# Reshaping a minibinder's interface with HndB

The starting design is a 93-residue minibinder that lays its sheet and second helix against HndB, a subunit of a bacterial NADP-reducing hydrogenase.

Target sequence: MAKLTREDLAKIKQDAVEAEKNWIKVGYSSCGIAAGAQEIFNVLREEARKHNADIEIKKCGCVGMCSAEPIVEVCVKGLPRVHYGKVDRETAVKIIEDHVCGKLLVNDHVMGIQG

Starting binder: GPSASIKFWVTLKNRDKVEALAKELGFSLKVNPGEKVTSYELASKDKDYRVVLVFDNEEGDKAFLSARVKNVDSDAKLERFEDIVLQTVDTLQ

Predicted complex (target, then binder):
């Protein structure tokens, strides 16, 4: 698009973002479980509780690449939806502190961006 | 309070102008480099307006623009929000 106009913005769906909750999904594929998804889930929950973060943390059966697991998907209002890969304890802490609370992506572990 | 958001992929060839854009808007700027992505956050002083630009480090000038306004209590505030998005793209494209 050579130049964005207000008419173009009118065509772009403005989501009812207030209807969506902030959430995290931890991938519980068989490879993810073997790579430590339960420990990462526990770290995320404890850190969220510690910071009194307004975030729902769920398990999902998302398909992932075993070499990239554990995989964690994060959706926070005002930020792109992001998949993090090779999530270890330190990264899980940063996800809560920086992404959820600080509204700043943990860019070194980003595997993909979904709008 | 009510909020609105706009999100889309866009080619932004002039990210070197992001600092000047932030100054013109009166917004703070945070730059977060990384291995796979580089992100820019522009935010108003009251934090009601935010624009986040995420560049895929392997895809050149392709960026994901994610903008949000909160505490929308008037049509004028929503119009300001849309103007901020348009100015961001116009300045950086």

The binder's first strand and second helix cover target L4, L9 and I12, with salt bridges to nearby R6. Its other strands lie across target L79, P80, L105 and I113 and hydrogen-bond to target N107. All structures and changes in binding here are computed, not measured. Each round makes replacements in the best design so far, called the reference.

## The second helix at target R6

Round 1 tries E82→R, at a glutamate that forms a salt bridge with target R6 and rests against L9. The replacement leaves the binder's predicted hold looser than the reference's. No reliable pose emerges, but repulsion between the new arginine and target R6 is a plausible cause.

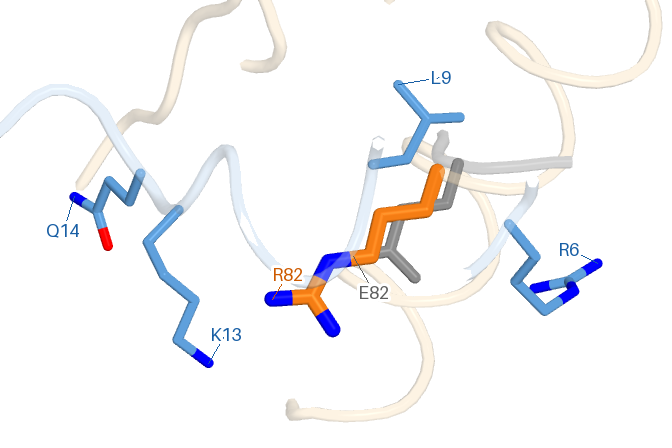
E82→R near target R6, L9, K13 and Q14, with the old side chain gray, the new one orange and target residues blue. Dashes in these pictures mark polar contacts in a single prediction; the text follows the consensus of the predictions, so the two can differ.

## The amino terminus and first strand

Round 2 tries S3→M, where the serine has no lasting contact with the target. Predicted binding moves neither up nor down to any real extent. Methionine finds no partner either, which probably explains the result, although binder I6 now reaches target I12.

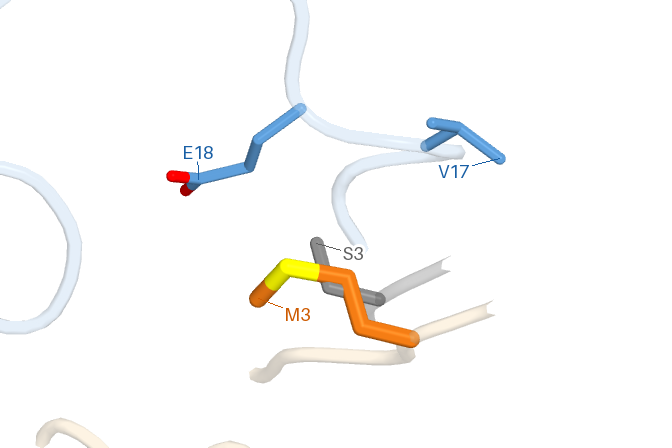
S3→M with target V17 and E18.

Round 3 makes G1→N at the binder's tip, also clear of the target. What this does, basically, is leave modelled binding as it was. Asparagine stays out of contact too, and the starting design remains the reference.

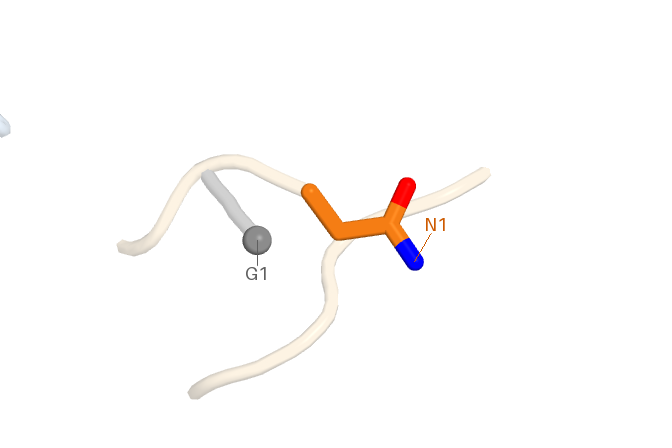
G1→N, with no target residue near enough to draw.

Round 4 tries S5→P, at a serine that only grazes target Q14. In the model, this renders the binder far stickier toward the target, and the variant becomes the reference. Proline settles against target A16, V17 and E20. Binder K7 gains contact with target A16 and a hydrogen bond to the backbone of L79, while binder R68 forms a salt bridge with target E20. Proline restricts the backbone and offers a nonpolar ring, which may help seat this edge of the sheet in the present pose.

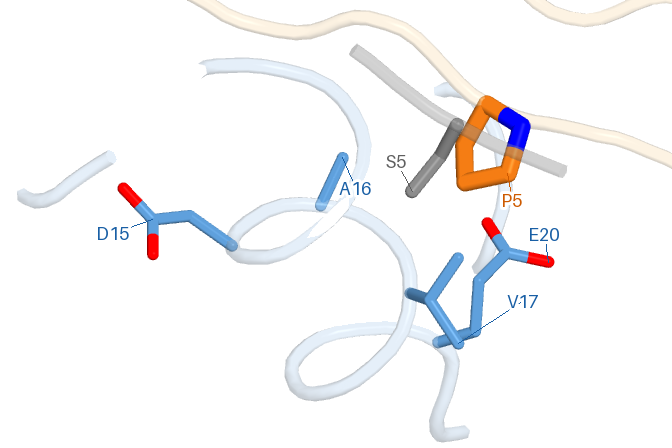
S5→P with target D15, A16, V17 and E20.

## The fifth strand and second helix

Round 5 makes R68→A. Besides pairing with target E20, this arginine lies against target G78 and the like-charged K77. With alanine in place, the binder is predicted to bind far more loosely. Alanine reaches nothing, and binder P5 loses its contacts with target A16, V17 and E20. The arginine seems to anchor this region, outweighing any repulsion from the lysine.

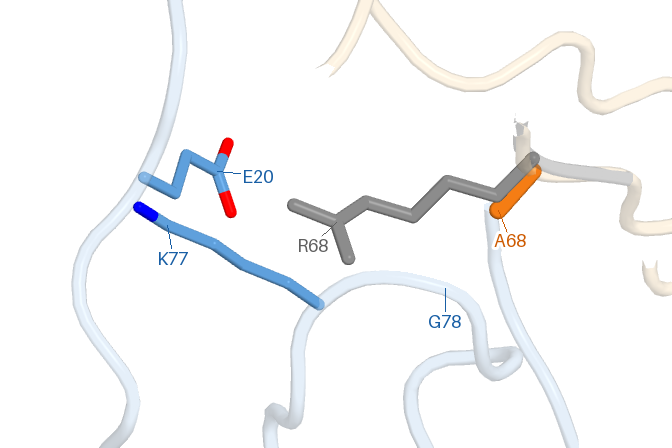
R68→A with target E20, K77 and G78.

Round 6 combines D83→G/V89→N. The aspartate forms a salt bridge with target R6, and the valine touches target L4. Carrying both replacements, the binder is expected to bind far worse than the reference, and it cannot be placed with confidence. Glycine removes a charge and may weaken the helix, while asparagine brings a polar amide to a nonpolar contact. Either or both could be responsible.

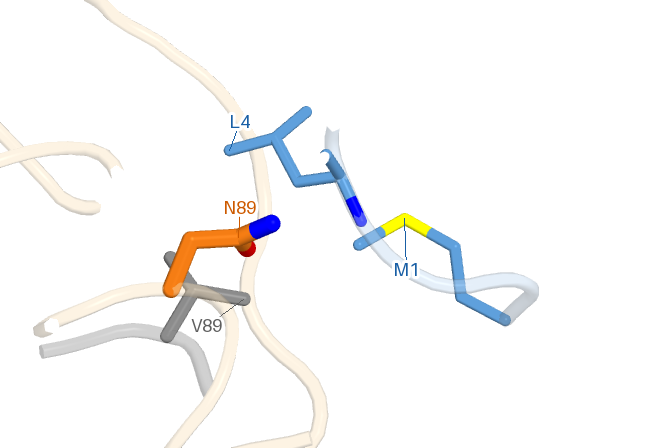
V89→N near target M1 and L4, with the variant laid onto the earlier design's pose.

## The loop and sheet facing target K103 to V110

Round 7 tries G34→Q, at a loop glycine that brushes target N107 and D108. This leaves the predicted hold on the target far looser, with no dependable pose to inspect. The loop may have trouble accommodating a side chain as the binder currently sits, but that is a guess.

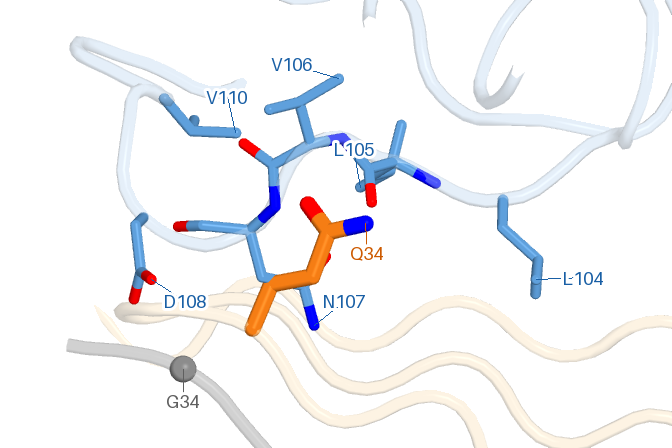
G34→Q near target L104 to D108 and V110, with the variant laid onto the earlier design's pose.

Round 8 makes R50→M in the fourth strand, where arginine hydrogen-bonds to the backbone of target K103. The direction of predicted binding is steeply downward, and again the pose is uncertain. Methionine keeps much of the length but has neither the charge nor the hydrogen-bond donors, suggesting that the polar tip matters.

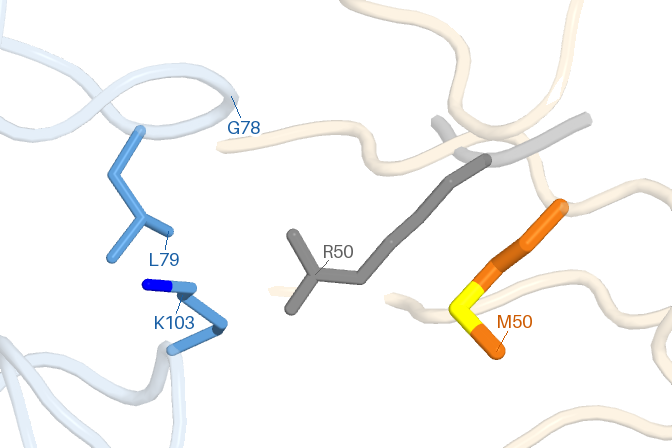
R50→M near target G78, L79 and K103, with the variant laid onto the earlier design's pose.

Round 9 tries K36→R, at a loop lysine that skims target N107, D108 and V110. Its effect is to reduce computed binding, so the reference still carries only S5→P. Arginine rests on target V110, and binder W9 reaches target Q114. However, binder K7 and E35 lose their hydrogen bonds to target L79 and D108, and binder V54 leaves target I113. Even with charge preserved, a bulkier tip apparently can unsettle contacts elsewhere.

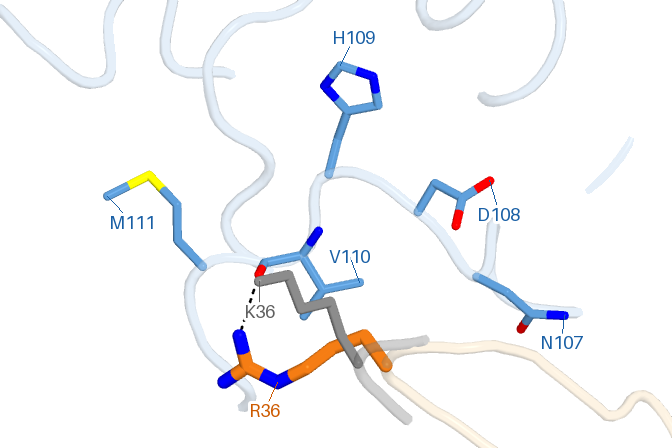
K36→R with target N107, D108, H109, V110 and M111.

## The first strand at target A16 and L79

Round 10 makes K7→F. The lysine touches target A16 and hydrogen-bonds to the backbone of L79. The replacement makes the modelled binder stickier, and it is carried forward. Phenylalanine spreads over target A16, A19, K77 and G78. Binder W9 gains target P80 and G115, and binder V37 gains target I113, although binder P5 loses its packing. A broad nonpolar ring probably suits these small residues, and it also removes a positive charge near target K77.

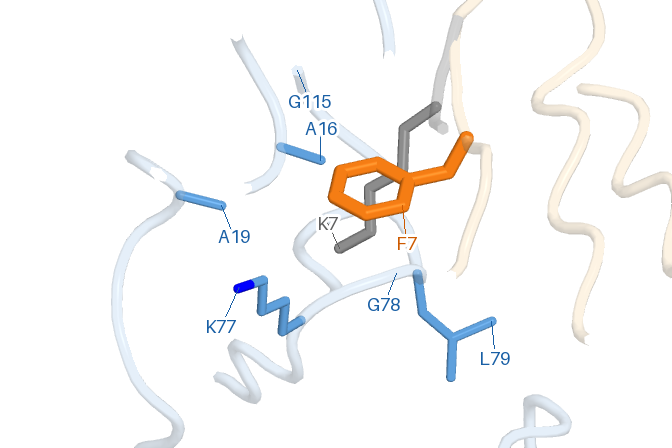
K7→F with target A16, A19, K77, G78, L79 and G115.

## Around the rim of the interface

Round 11 combines G34→Q/Q87→E. The glycine only grazes target N107, and the glutamine, in the second helix, has no steady partner. Once both are in place, the binder is predicted to bind far more tightly, and this variant becomes the reference.

The pose shifts. Binder P5 and F7 now meet target K103, and that phenylalanine trades target K77 for L79. Yet binder Q34 merely brushes target V110 and M111, and binder E87 makes no lasting contact, so their own contacts do not explain the gain. G34→Q alone fared badly before K7→F was present, and Q87→E is not tested alone, so neither can take the credit.

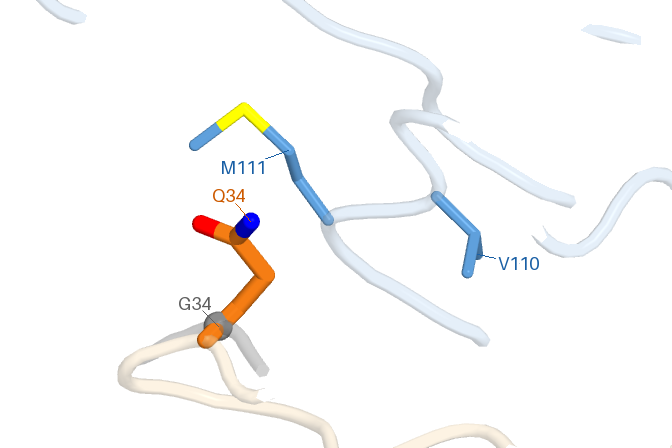
G34→Q near target V110 and M111, with the old binder laid onto the new pose.

Round 12 tries K30→F, at a second-strand lysine close to the like-charged target K94. Carrying it, the binder is expected to bind much like the reference, which is retained. The charge pairing disappears and the residue's backbone hydrogen-bonds to target N107, but the ring finds nothing to lie against. The repulsion was presumably mild.

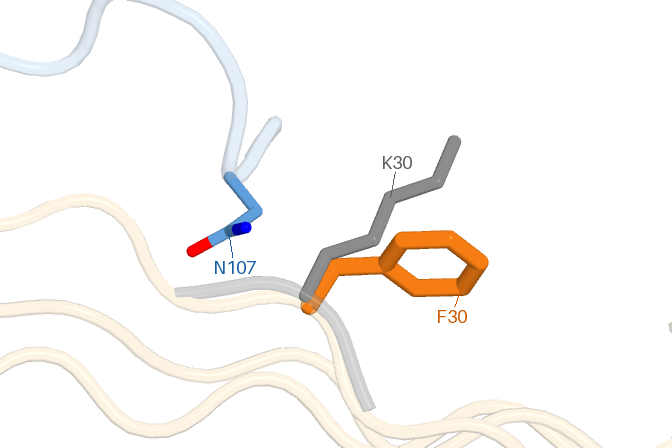
K30→F with target N107.

Round 13 makes P5→S, restoring serine where proline now leans on target K103. This leaves the predicted hold about as it was, and proline stays. Serine hydrogen-bonds to the backbone of target G102, while binder R68 loses the salt bridge it has been making with target D98. These changes may offset each other, or proline's earlier advantage may belong to the earlier pose.

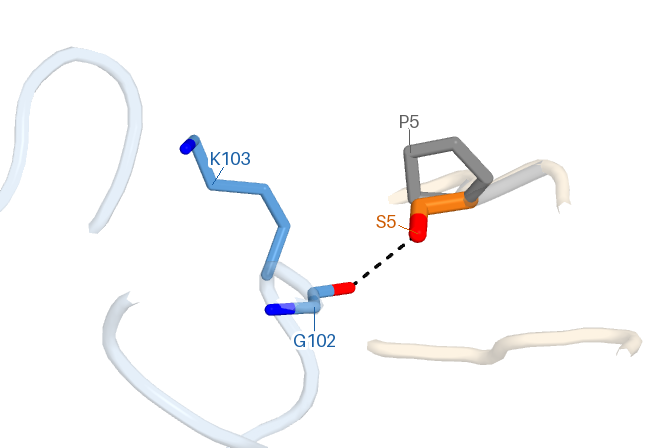
P5→S with target G102 and K103.

## The contacts with target R6 and N107

Round 14 tries E82→L, at the glutamate that pairs with target R6 and lies against R6 and L9. Predicted binding shows no clear direction, and the reference stands. Leucine only skims those residues. Read alongside round 1, this suggests that the salt bridge is dispensable and that a positive charge is the problem, though the rounds start from different references.

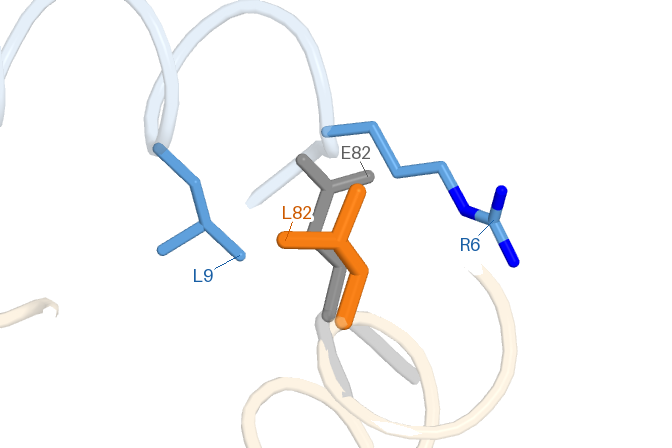
E82→L with target R6 and L9.

Round 15 makes S39→N in the third strand, where serine hydrogen-bonds to the backbone and side chain of target N107. What this does is sharply reduce predicted binding. Asparagine keeps the backbone bond and presses against N107, but loses the side-chain bond. Binder N32 and V37 also lose contacts with target V110 and M111, and new bonds from binder Q34 and E82 evidently do not compensate. The site probably fits a small hydroxyl better than a longer amide.

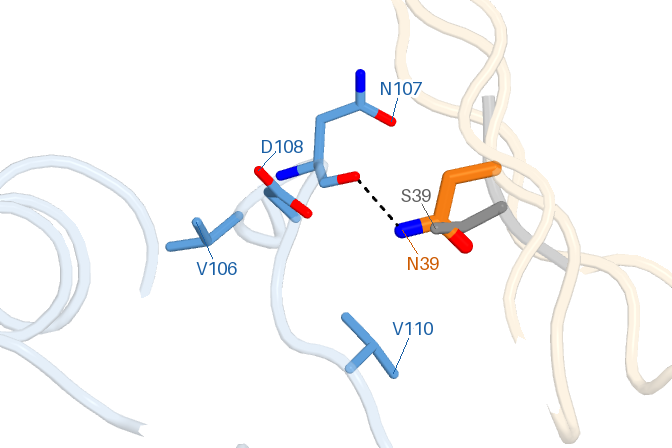
S39→N with target V106, N107, D108 and V110.

Round 16 combines E79→N/L86→G in the second helix. The glutamate grazes target R6, while the leucine nestles among target L4, T5, R6 and L9. In the model, the pair renders the binder no more or less sticky, and it is not kept. Neither new residue holds a steady contact. The contacts do not explain why losing so much packing costs so little.

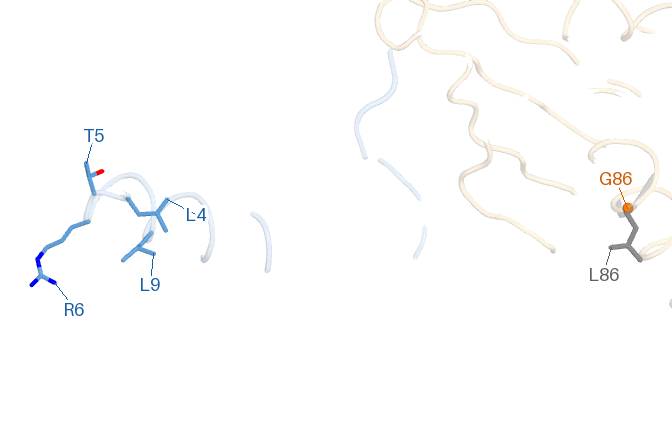
L86→G with target L4, T5, R6 and L9.

## The whole interface

The best design is the reference from round 11, carrying S5→P/K7→F/G34→Q/Q87→E. It is predicted to bind far better than the start, with a confidently modelled interface.

Final binder: GPSAPIFFWVTLKNRDKVEALAKELGFSLKVNPQEKVTSYELASKDKDYRVVLVFDNEEGDKAFLSARVKNVDSDAKLERFEDIVLETVDTLQ

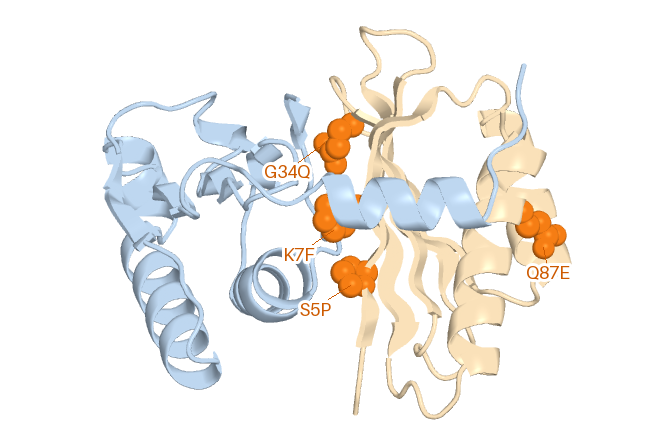
The final complex, with the target pale blue, the binder pale orange and side chains that differ from the start as orange spheres.

Against HndB, the predictions favor a nonpolar sheet face supported by well-placed polar groups. An aromatic ring suits binder position 7, against target A16, G78, L79 and K103. Binder W9, V52, V54 and F64 cover the patch around target P80, L105 and I113, while binder I6, F8, V85 and V89 cover target L4, L9 and I12, although none of these is tested alone.

Among polar residues, the predictions favor a small hydroxyl at binder position 39, facing target N107. They also favor arginines at 50 and 68, which are tested in an earlier pose and end up paired with target D98. Binder Q34 and E87 are best kept together, while positions 5, 30, 79, 82 and 86 tolerate the replacements tried in the final pose. The changes to avoid in the binder are a positive charge at 82, arginine at 36, a larger amide at 39, removal of either anchoring arginine, and the combination D83→G/V89→N.